A lysine gives this binding site its character. It stands on the helical face of the target, a HigA family addiction module antidote protein from bacteria, with a glutamate and several greasy side chains for neighbors. A binder here has to deal with charge and oil within a few steps of each other. Proteins of this family are the antitoxin halves of toxin-antitoxin pairs.

The target sequence: MNLLDYLNWLDANREAFPVKRATKPIPKHPGRVLREEFIDKLGMSQSDLARKLDCRFAKINEILNEKRAITPEFAIQLEALLGLPAETWVSLQAEYDLWRARQRAAG

The binder was an antibody Fv, a heavy and a light variable domain, numbered here sequentially along each chain. It began as: VH: EVQLVESGGGLVQPGGSLRLSCAASGFTLSSYYTHWVRQAPGKGLEWVASISPILDVISYADSVKGRFTISADTSKNTAYLQMNSLRAEDTAVYYCARDGKPVYDPSDYTLSNYIDYWGQGTLVTVSS VL: DIQMTQSPSSLSASVGDRVTITCRASQSISNYLAWYQQKPGKAPKLLIYSASSLQSGVPSRFSGSRSGTDFTLTISSLQPEDFATYYCQQDKTKRLTFGQGTKVEIK

Backbone model:
């Protein structure tokens, strides 16, 4: 079962599944992954990254500061540049967004 | 089929220069990290230099910094190692190697990639 | 730089033996560790990546594990083709470092 099939199955079967998420690690925003595993590890600059992705510096900066989501379109650009599949970027964003939504619901 | 073929090794005197080539086939070299890794006779593996052409990232081991230059010609799908001011301790088989695509581990949110293909190596002997 | 200390430097074993090789990192490297096999006159070949993941085409008798900064390569039942030198390599930083190697010889 691939990730998309699994996510669709989860969505279709939400009421059948008890929520047991208390011990799972806090998911990282994909911008933090981009910062830590690419920018910092490789010694890249934010302005170089913005230029290579043909986007404004502000967009990169906002993503790296976890203020802006990674869209599927941007995930495709990241795959072409960095090699990590677009599906992985999208999944990271979805996992973070879901965790954050659950935190808001809990108050 | 992914292949890396090194060439340009040989006998050279101390203080001399040599340029190694790494011809890549079966993949686009500019989209991957390429490493030079050397192995002195009877010794272990030692990383020398790396390049990512698409990212414009280059790094060198301290033992070669200032003497060696890594580069790539994307139109020829080939990486190079220019070796200057050669020393006896540079005697080794020089391997060209490629990182695979990054691998994500969701359990601890780590990304890594590892050398998945190596060339056959080319021997450099620095001797008077 | 991150130092990788490999032990033993060599070992003698018989076909069918369980073989264990260890590698210790000088600092935390998470799962950023690979194992390579090298036969005489040949280039190294990737066996294990991300500390414990088996590379495609590698026999299941090979396994890797991690405990803190200690990493272990295990060959569950040594075969004639497994007599080789084994290296660990960290990829926590792009300044790669290798262990000094472990030669596995026929007893």
């Amino acid at each position: 079962m691939n990730l998309l099939d699994y996510l669709n199955w989860l969505d279709a079967n939400r009421e059948a599944f008890p929520v047991k998420r208390a011990t799972k690690p806090i998911p990282k925003h994909p911008g933090r992954v981009l910062r830590e595993e690419f920018i910092d590890k490789l010694g890249m600059s934010q302005s170089d990254l913005a230029r290579k992705l043909d986007c404004r510096f502000a967009k990169i900066n906002e993503i790296l500061n976890e203020k802006r989501a990674i869209t599927p379109e941007f995930a495709i650009q990241l795959e072409a540049l960095l090699g990590l599949p677009a599906e992985t970027w999208v999944s990271l964003q979805a996992e973070y967004d879901l965790w954050r939504a659950r935190q808001r619901a809990a108050g | 089929e992914v292949q890396l073929v090194e060439s340009g090794g040989g006998l050279v005197q101390p203080g001399g220069s040599l340029r190694l080539s790494c011809a890549a086939s079966g993949f686009t070299l500019s989209s991957y990290y390429t490493h030079w890794v050397r192995q002195a006779p009877g010794k272990g593996l030692e990383w020398v230099a790396s390049i990512s052409p698409i990212l414009d990232v280059i790094s060198y081991a301290d033992s070669v910094k200032g003497r060696f230059t890594i580069s790539a010609d994307t139109s020829k799908n080939t990486a190079y190692l220019q070796m200057n001011s050669l020393r006896a301790e540079d005697t080794a088989v020089y391997y060209c190697a490629r990182d695979g695509k990054p691998v994500y581990d969701p359990s601890d949110y780590t990304l890594s990639n590892y050398i998945d293909y190596w060339g056959q190596g080319t021997l450099v002997t620095v001797s008077s | 730089d991150i130092q990788m200390t490999q032990s033993p430097s060599s070992l003698s074993a018989s076909v069918g033996d369980r073989v264990t090789i260890t590698c210790r990192a000088s600092q935390s490297i998470s799962n950023y560790l690979a194992w390579y096999q090298q036969k005489p006159g040949k280039a190294p070949k990737l066996l294990i990546y991300s500390a414990s993941s088996l590379q495609s085409g590698v026999p299941s008798r090979f396994s890797g594990s991690r405990s803190g900064t200690d990493f272990t390569l295990t060959i569950s039942s040594l075969q004639p083709e497994d007599f080789a030198t084994y290296y660990c390599q960290q990829d926590k930083t792009k300044r790669l470092t290798f262990g000094q190697g472990t030669k596995v010889e026929i007893k």

The lysine is the target's K41. In the starting model, the backbone of light D91 hydrogen-bonded to it, while light K94 brought a second positive charge close by. Light Y32 hydrogen-bonded to the target's E37. Most of the remaining contact came from the heavy chain. Y33 met L42, while I54, L55 and D56 covered L81, M44 and K52. The long third loop supplied K101, P102, Y104, Y109 and L111, which spread over G83, L84, T88, L92, E37, F38 and the P25-P27 stretch.

Every structure and every outcome described here was computed, not measured at the bench. Each variant was compared with the best design so far, called the parent.

The first variant carried one change, heavy I54W. Affinity for the target was predicted to decrease relative to the parent. In the parent, I54 rested against the target's L81 and its backbone hydrogen-bonded to K52. The model could not place W54 with any certainty. Tryptophan is much bulkier than isoleucine, so a lack of room is a plausible reason. The parent stayed as it was.

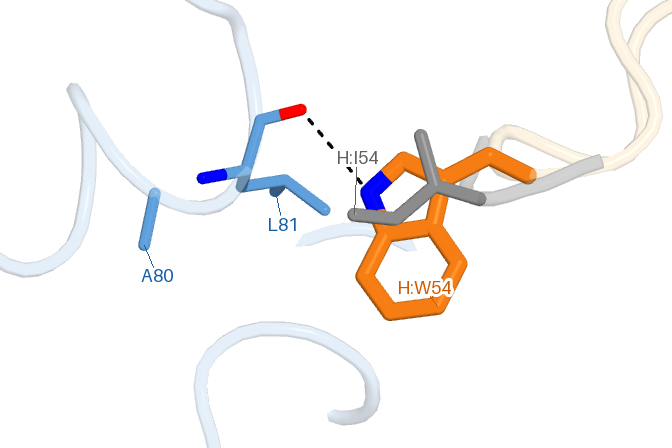
Heavy I54W near the target's A80 and L81, with the old side chain in gray, the new one in orange and the target's residues in blue. Here and below, any dashes link polar atoms that lie close in one sampled model; the description keeps to bonds found in a majority of the models.

Next came heavy Y104F, which removes only a hydroxyl group. Of the parent and this variant, neither was predicted to be the better binder. Both Y104 and F104 sat against the target's T88 and L92, and the hydroxyl had made no hydrogen bond to the target in the parent's model. The ring probably did most of the work. With no predicted gain, the tyrosine was kept.

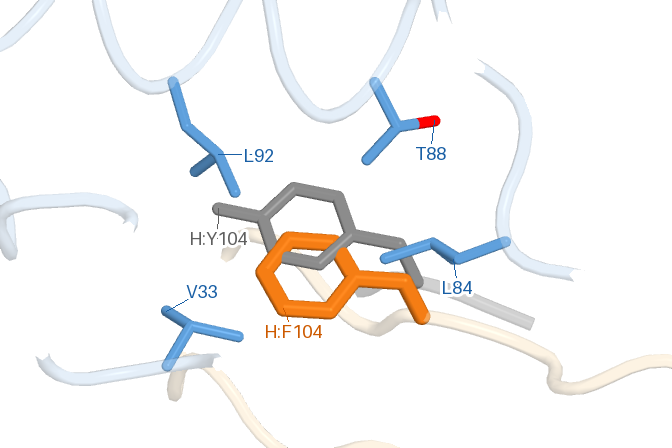
Heavy Y104F near the target's V33, L84, T88 and L92.

Heavy L111R put a positive charge in the middle of the third loop. The call here was sharply down: much weaker predicted binding than the parent's. L111 had nestled among the target's E37, F38 and L84, and no trustworthy position emerged for R111. E37 might have seemed a natural partner for arginine, but a long charged side chain probably suits the greasy surroundings poorly. The leucine remained.

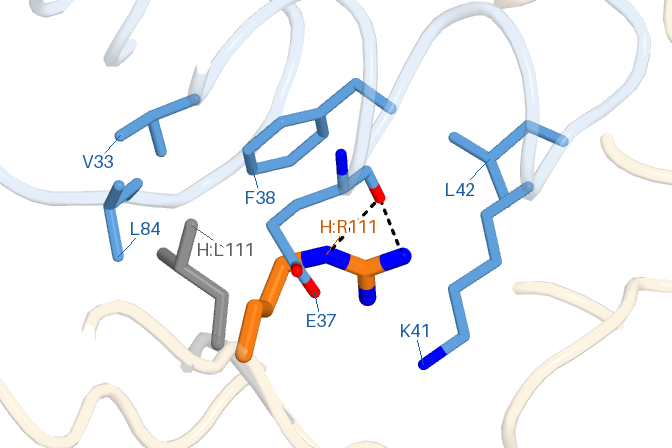
Heavy L111R near the target's V33, E37, F38, K41, L42 and L84.

Another variant paired two changes in the same loop, heavy P102Y and heavy Y104R. Predicted binding to the target was badly impaired. P102 had covered the target's G83 and L84, and Y104 had covered T88 and L92; neither replacement could be placed reliably. Arginine gives up the tyrosine's aromatic ring, a likely cost beside L92, but the pair alone can't show how the loss was shared. Neither change was kept.

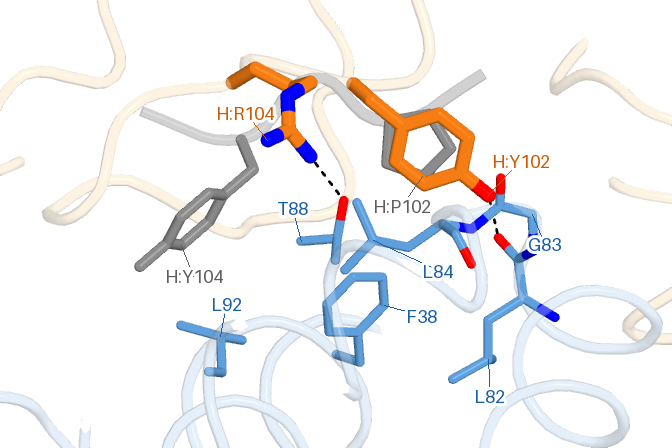
Heavy P102Y and Y104R near the target's F38, L82, G83, L84, T88 and L92.

The next pair was heavy D56S and heavy P102E. Relative to the parent, this variant probably binds worse, according to the prediction. D56 had formed a salt bridge with the target's K52, which an uncharged serine cannot do. P102 had lain over G83 and L84, where E102 would set a charge against a largely nonpolar patch. Neither new residue had a dependable modelled position, and the two effects can't be separated. The parent was unchanged.

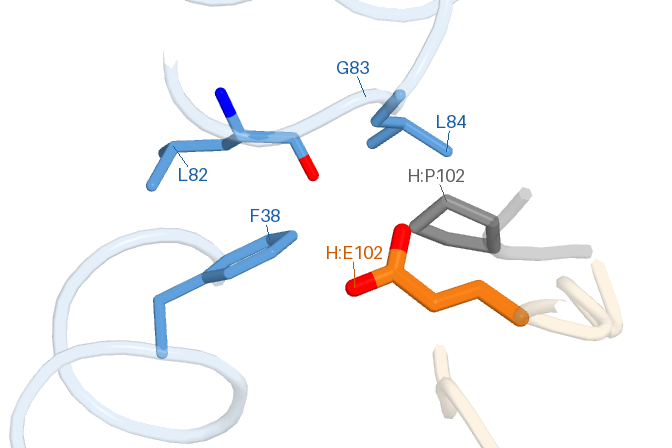
Heavy P102E near the target's F38, L82, G83 and L84.

Heavy Y109I was then combined with light Y32L. Affinity was predicted to fall below the parent's. The Y109 side chain had hydrogen-bonded to the backbone of the target's P25 and lain along P25, I26 and P27. I109 kept contact with P25 and reached K28, but lost that bond. Light Y32 had hydrogen-bonded to E37, while L32 made no lasting contact. Isoleucine and leucine have no side-chain polar group, so both bonds were bound to go, though their separate costs are unknown. Both tyrosines stayed.

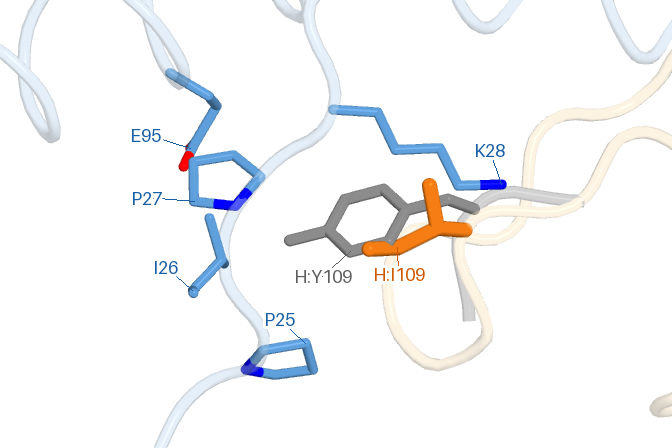
Heavy Y109I near the target's P25, I26, P27, K28 and E95.

In the following variant, heavy P102R came with light Y32V. The better predicted binder of the two was the parent. R102 had only a glancing contact with G83 where P102 had covered both G83 and L84, and V32 lost the hydrogen bond to the target's E37. Some contacts appeared elsewhere, including heavy V57 against L42 and heavy Y104 against L84, but heavy L111 let go of L84. Valine's inability to hydrogen-bond through its side chain may explain part of the drop. Neither change went forward.

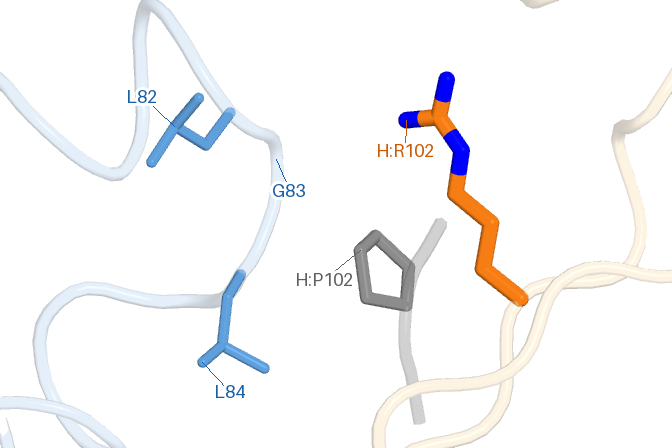
Heavy P102R near the target's L82, G83 and L84.

Heavy P102G, which strips the side chain away, was tested alongside light L96V. Predicted binding went down. G102 made no lasting contact with the target, whereas P102 had touched G83 and L84. Light L96 had no lasting contact before the change, and V96 had none after it. Heavy I54 also lost L81, and heavy L111 lost its packing against E37 and L84, though its backbone now hydrogen-bonded to E37. Glycine offers almost no surface to bury, a likely part of the loss. The proline stayed.

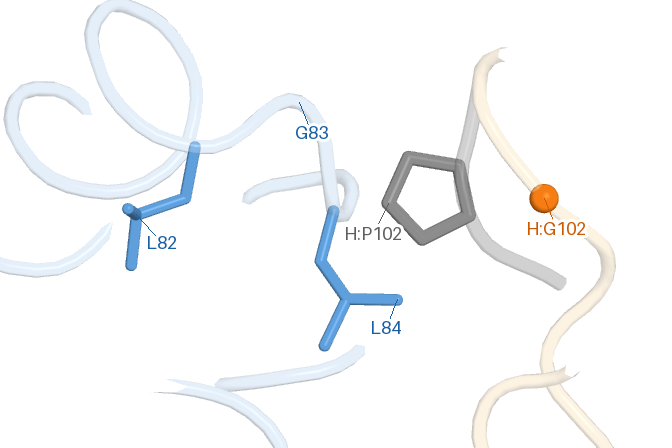
Heavy P102G near the target's L82, G83 and L84.

Heavy I54F appeared next, together with light T93V. Binding was predicted to be strongly impaired compared with the parent. As with the tryptophan variant, the model gave no reliable position for the new aromatic residue at 54, where isoleucine had met the target's L81. V93 was equally uncertain, although T93 had made only slight contact with K41. A flat ring may simply fit this spot less well than isoleucine, but the light-chain change clouds the comparison. Both original residues were retained.

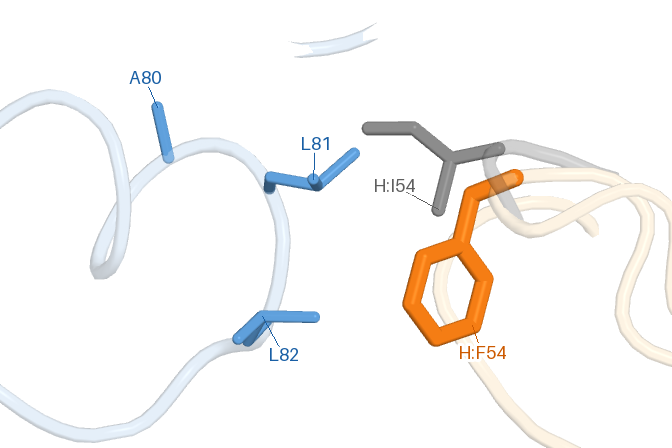
Heavy I54F near the target's A80, L81 and L82.

Heavy Y104R was also tried by itself. Relative to the parent, it was predicted to bind far worse. With no second change to share the blame, the predicted loss belonged to this substitution. Y104 had rested on the target's T88 and L92, and R104 had no trustworthy placement. Losing the aromatic ring is the likeliest cause, since the phenylalanine variant kept a ring and held its predicted binding. The tyrosine remained in the parent.

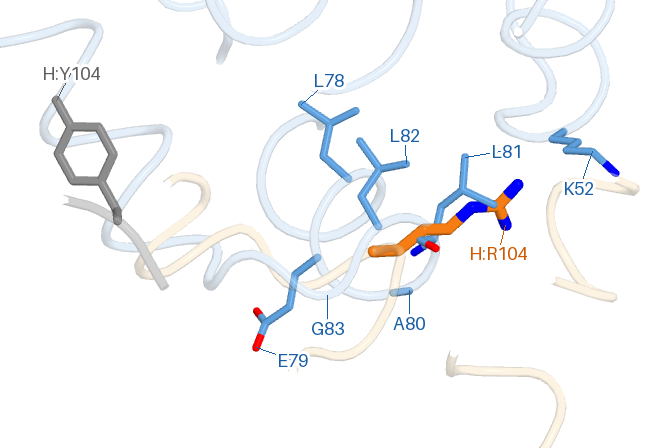
Heavy Y104R, with the variant laid onto the earlier design's pose, near the target's K52, L78, E79, A80, L81, L82 and G83.

Heavy N113R was another single change, near the end of the third loop. Affinity for the target was predicted to increase by a large margin over the parent. The contacts don't explain why. N113 had made no lasting contact, and R113 arrived close to the target's K41, positive beside positive, which should not help on its own. Elsewhere, heavy Y104 gained V33, the heavy Y109 side chain hydrogen-bonded to the backbone of I26, the backbone of light K92 hydrogen-bonded to K41, and light K94 no longer crowded that lysine. The variant became the new parent, carrying R113.

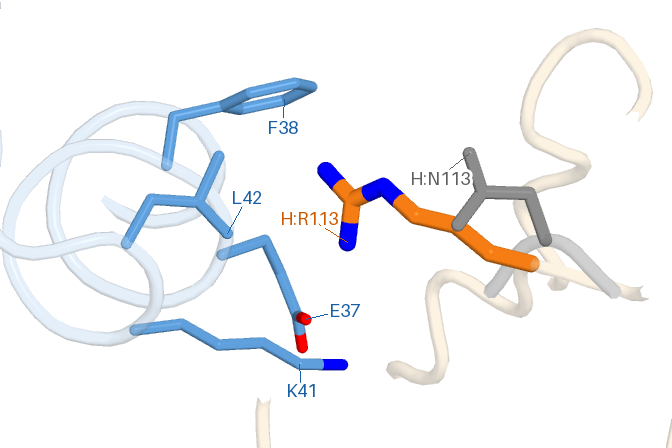
Heavy N113R near the target's E37, F38, K41 and L42.

On that parent, heavy Y33W was joined by heavy D108S. Between the two designs, the variant was the better predicted binder. W33 stayed against the target's L42, just as Y33 had, while position 108 made no lasting contact before or after. Heavy D56 gained packing against K52, and heavy Y109 lost I26. Tryptophan's larger aromatic surface may have helped beside L42, but the prediction doesn't separate it from D108S. Both changes were carried forward.

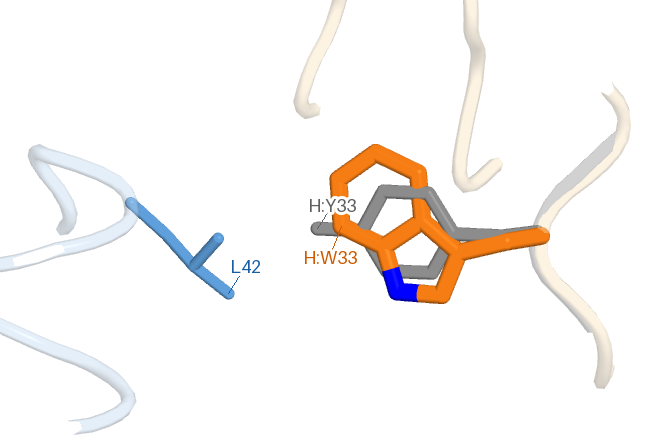
Heavy Y33W near the target's L42, with the old binder laid onto the new pose.

Heavy D56S and heavy Y104R were then made together. The call was steeply down, with predicted binding far below the parent's. S56 kept a hydrogen bond to the target's K52 but not the salt bridge. R104 was now placed with some assurance, lying against T88 and L92 and forming a salt bridge with E95, yet it gave up the V33 and L84 contacts of Y104. The new ion pair evidently didn't make up for the rest, perhaps because arginine is a poor stand-in for a ring among nonpolar neighbors. The parent kept D56 and Y104.

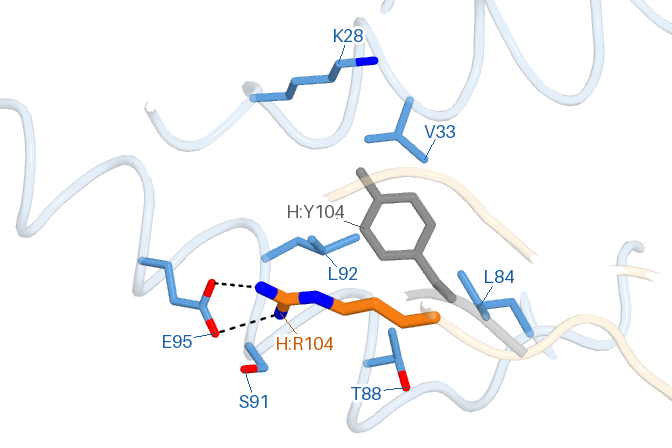
Heavy Y104R near the target's K28, V33, L84, T88, S91, L92 and E95.

Heavy D105E and heavy L111Y formed the next pair. Predicted binding to the target was impaired. Position 105 had no lasting contact either way. Y111 held on to E37 and L84 and added V33 and L92, but lost F38, and the whole pose shifted. Heavy V57 came away from L42, heavy Y109 from K28, and the backbone of light K92 from K41. Tyrosine's extra bulk may have forced the shift. Neither change was adopted.

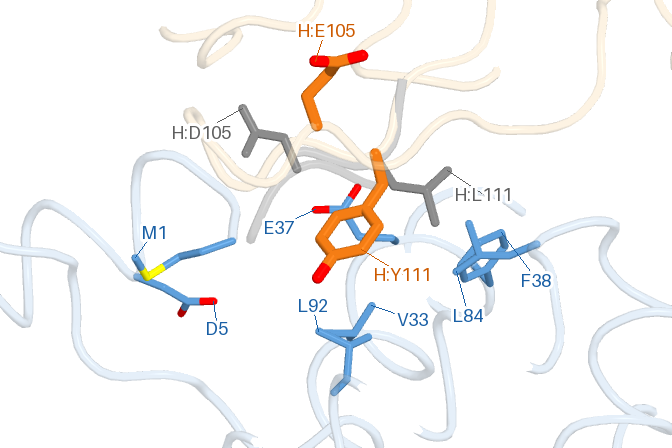
Heavy L111Y and D105E near the target's M1, D5, V33, E37, F38, L84 and L92.

Heavy R113L, which removed the earlier arginine, was coupled with light K92D. Relative to the parent, the variant probably binds much worse, by the model's estimate. R113 had only brushed the target's F38 and L82 in the parent, and L113 made no lasting contact. D92 lost the backbone hydrogen bond to K41, as did neighboring light D91, though light Y32 gained a hydrogen bond to that lysine. Losing two bonds to K41 may account for some of the drop; how much belongs to position 113 is unclear. R113 and K92 stayed.

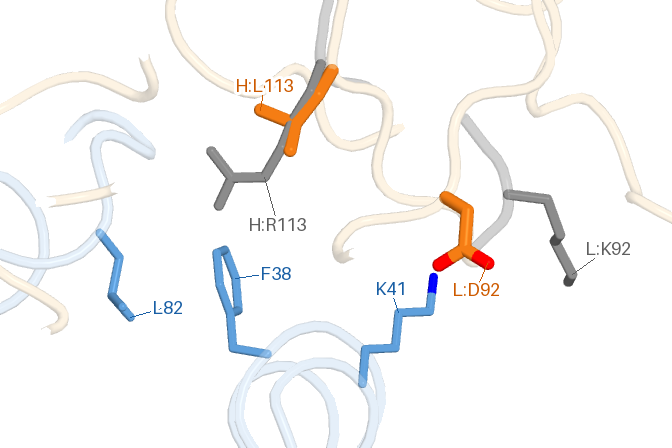
Heavy R113L and light K92D near the target's F38, K41 and L82.

Heavy Y104L and heavy L111V were introduced together. Affinity was predicted to increase over the parent's. L104 lay against the target's T88 and L92, giving up V33 and L84. V111 kept E37 and F38 but lost L84, while its backbone hydrogen-bonded to both E37 and K41. Light D91 added a salt bridge with K41, and heavy Y109 picked up P27 and L92 while leaving P25. Two compact, greasy side chains seem to suit this nonpolar stretch, though the credit can't be divided between them. Both changes were kept.

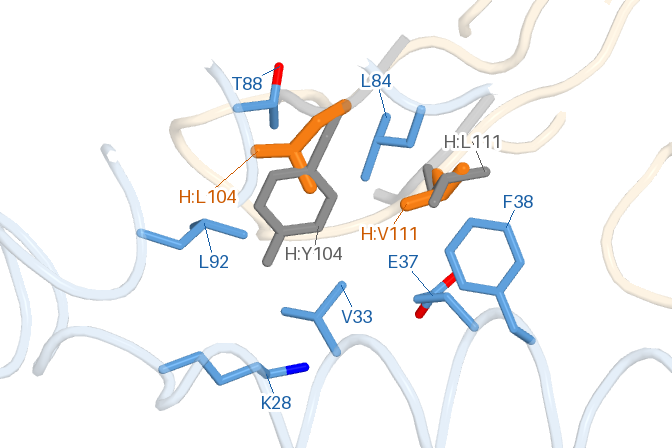
Heavy L111V and Y104L near the target's K28, V33, E37, F38, L84, T88 and L92.

That variant was the overall best, with predicted binding far stronger than the starting design's. It carries heavy Y33W, Y104L, D108S, L111V and N113R: VH: EVQLVESGGGLVQPGGSLRLSCAASGFTLSSYWTHWVRQAPGKGLEWVASISPILDVISYADSVKGRFTISADTSKNTAYLQMNSLRAEDTAVYYCARDGKPVLDPSSYTVSRYIDYWGQGTLVTVSS VL: DIQMTQSPSSLSASVGDRVTITCRASQSISNYLAWYQQKPGKAPKLLIYSASSLQSGVPSRFSGSRSGTDFTLTISSLQPEDFATYYCQQDKTKRLTFGQGTKVEIK

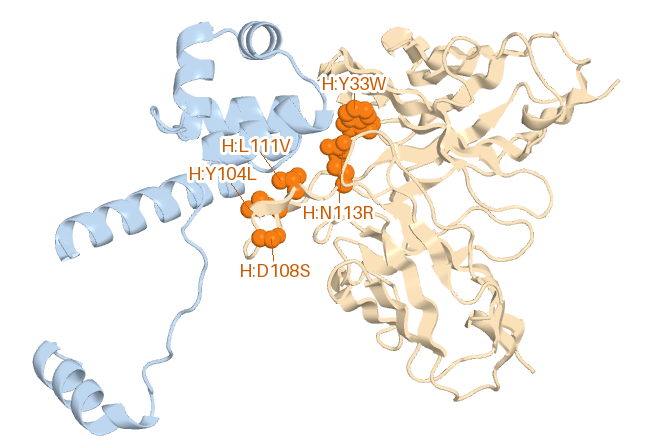
The whole final complex, with the target in pale blue, the binder in pale orange and the side chains that differ from the start as orange spheres.

What the predictions favor for this target is a greasy heavy-chain core with polar contacts around it. Heavy 104 needs a nonpolar or aromatic side chain against T88 and L92. Tyrosine and phenylalanine were predicted to be equivalent, leucine did well alongside L111V, and arginine should be avoided, even when it can pair with E95. Heavy 111 favors a compact aliphatic residue beside E37 and F38; arginine was strongly disfavored, and tyrosine fared poorly in a pair. Isoleucine is the safest choice at heavy 54, next to L81, since neither larger aromatic helped.

Several lessons are less certain because changes came together. Proline at heavy 102, over G83 and L84, outperformed every variant that replaced it. Aspartate at heavy 56 suits K52, tyrosines at heavy 109 and light 32 supply useful hydrogen bonds, and tryptophan at heavy 33 is a reasonable partner for L42. Around K41, the model favors the acidic light D91 and backbone hydrogen bonds. Arginine at heavy 113 brought a large predicted gain by itself, but its contacts give no clear reason, so it is better treated as an observation than as a rule about placing positive charge near that lysine.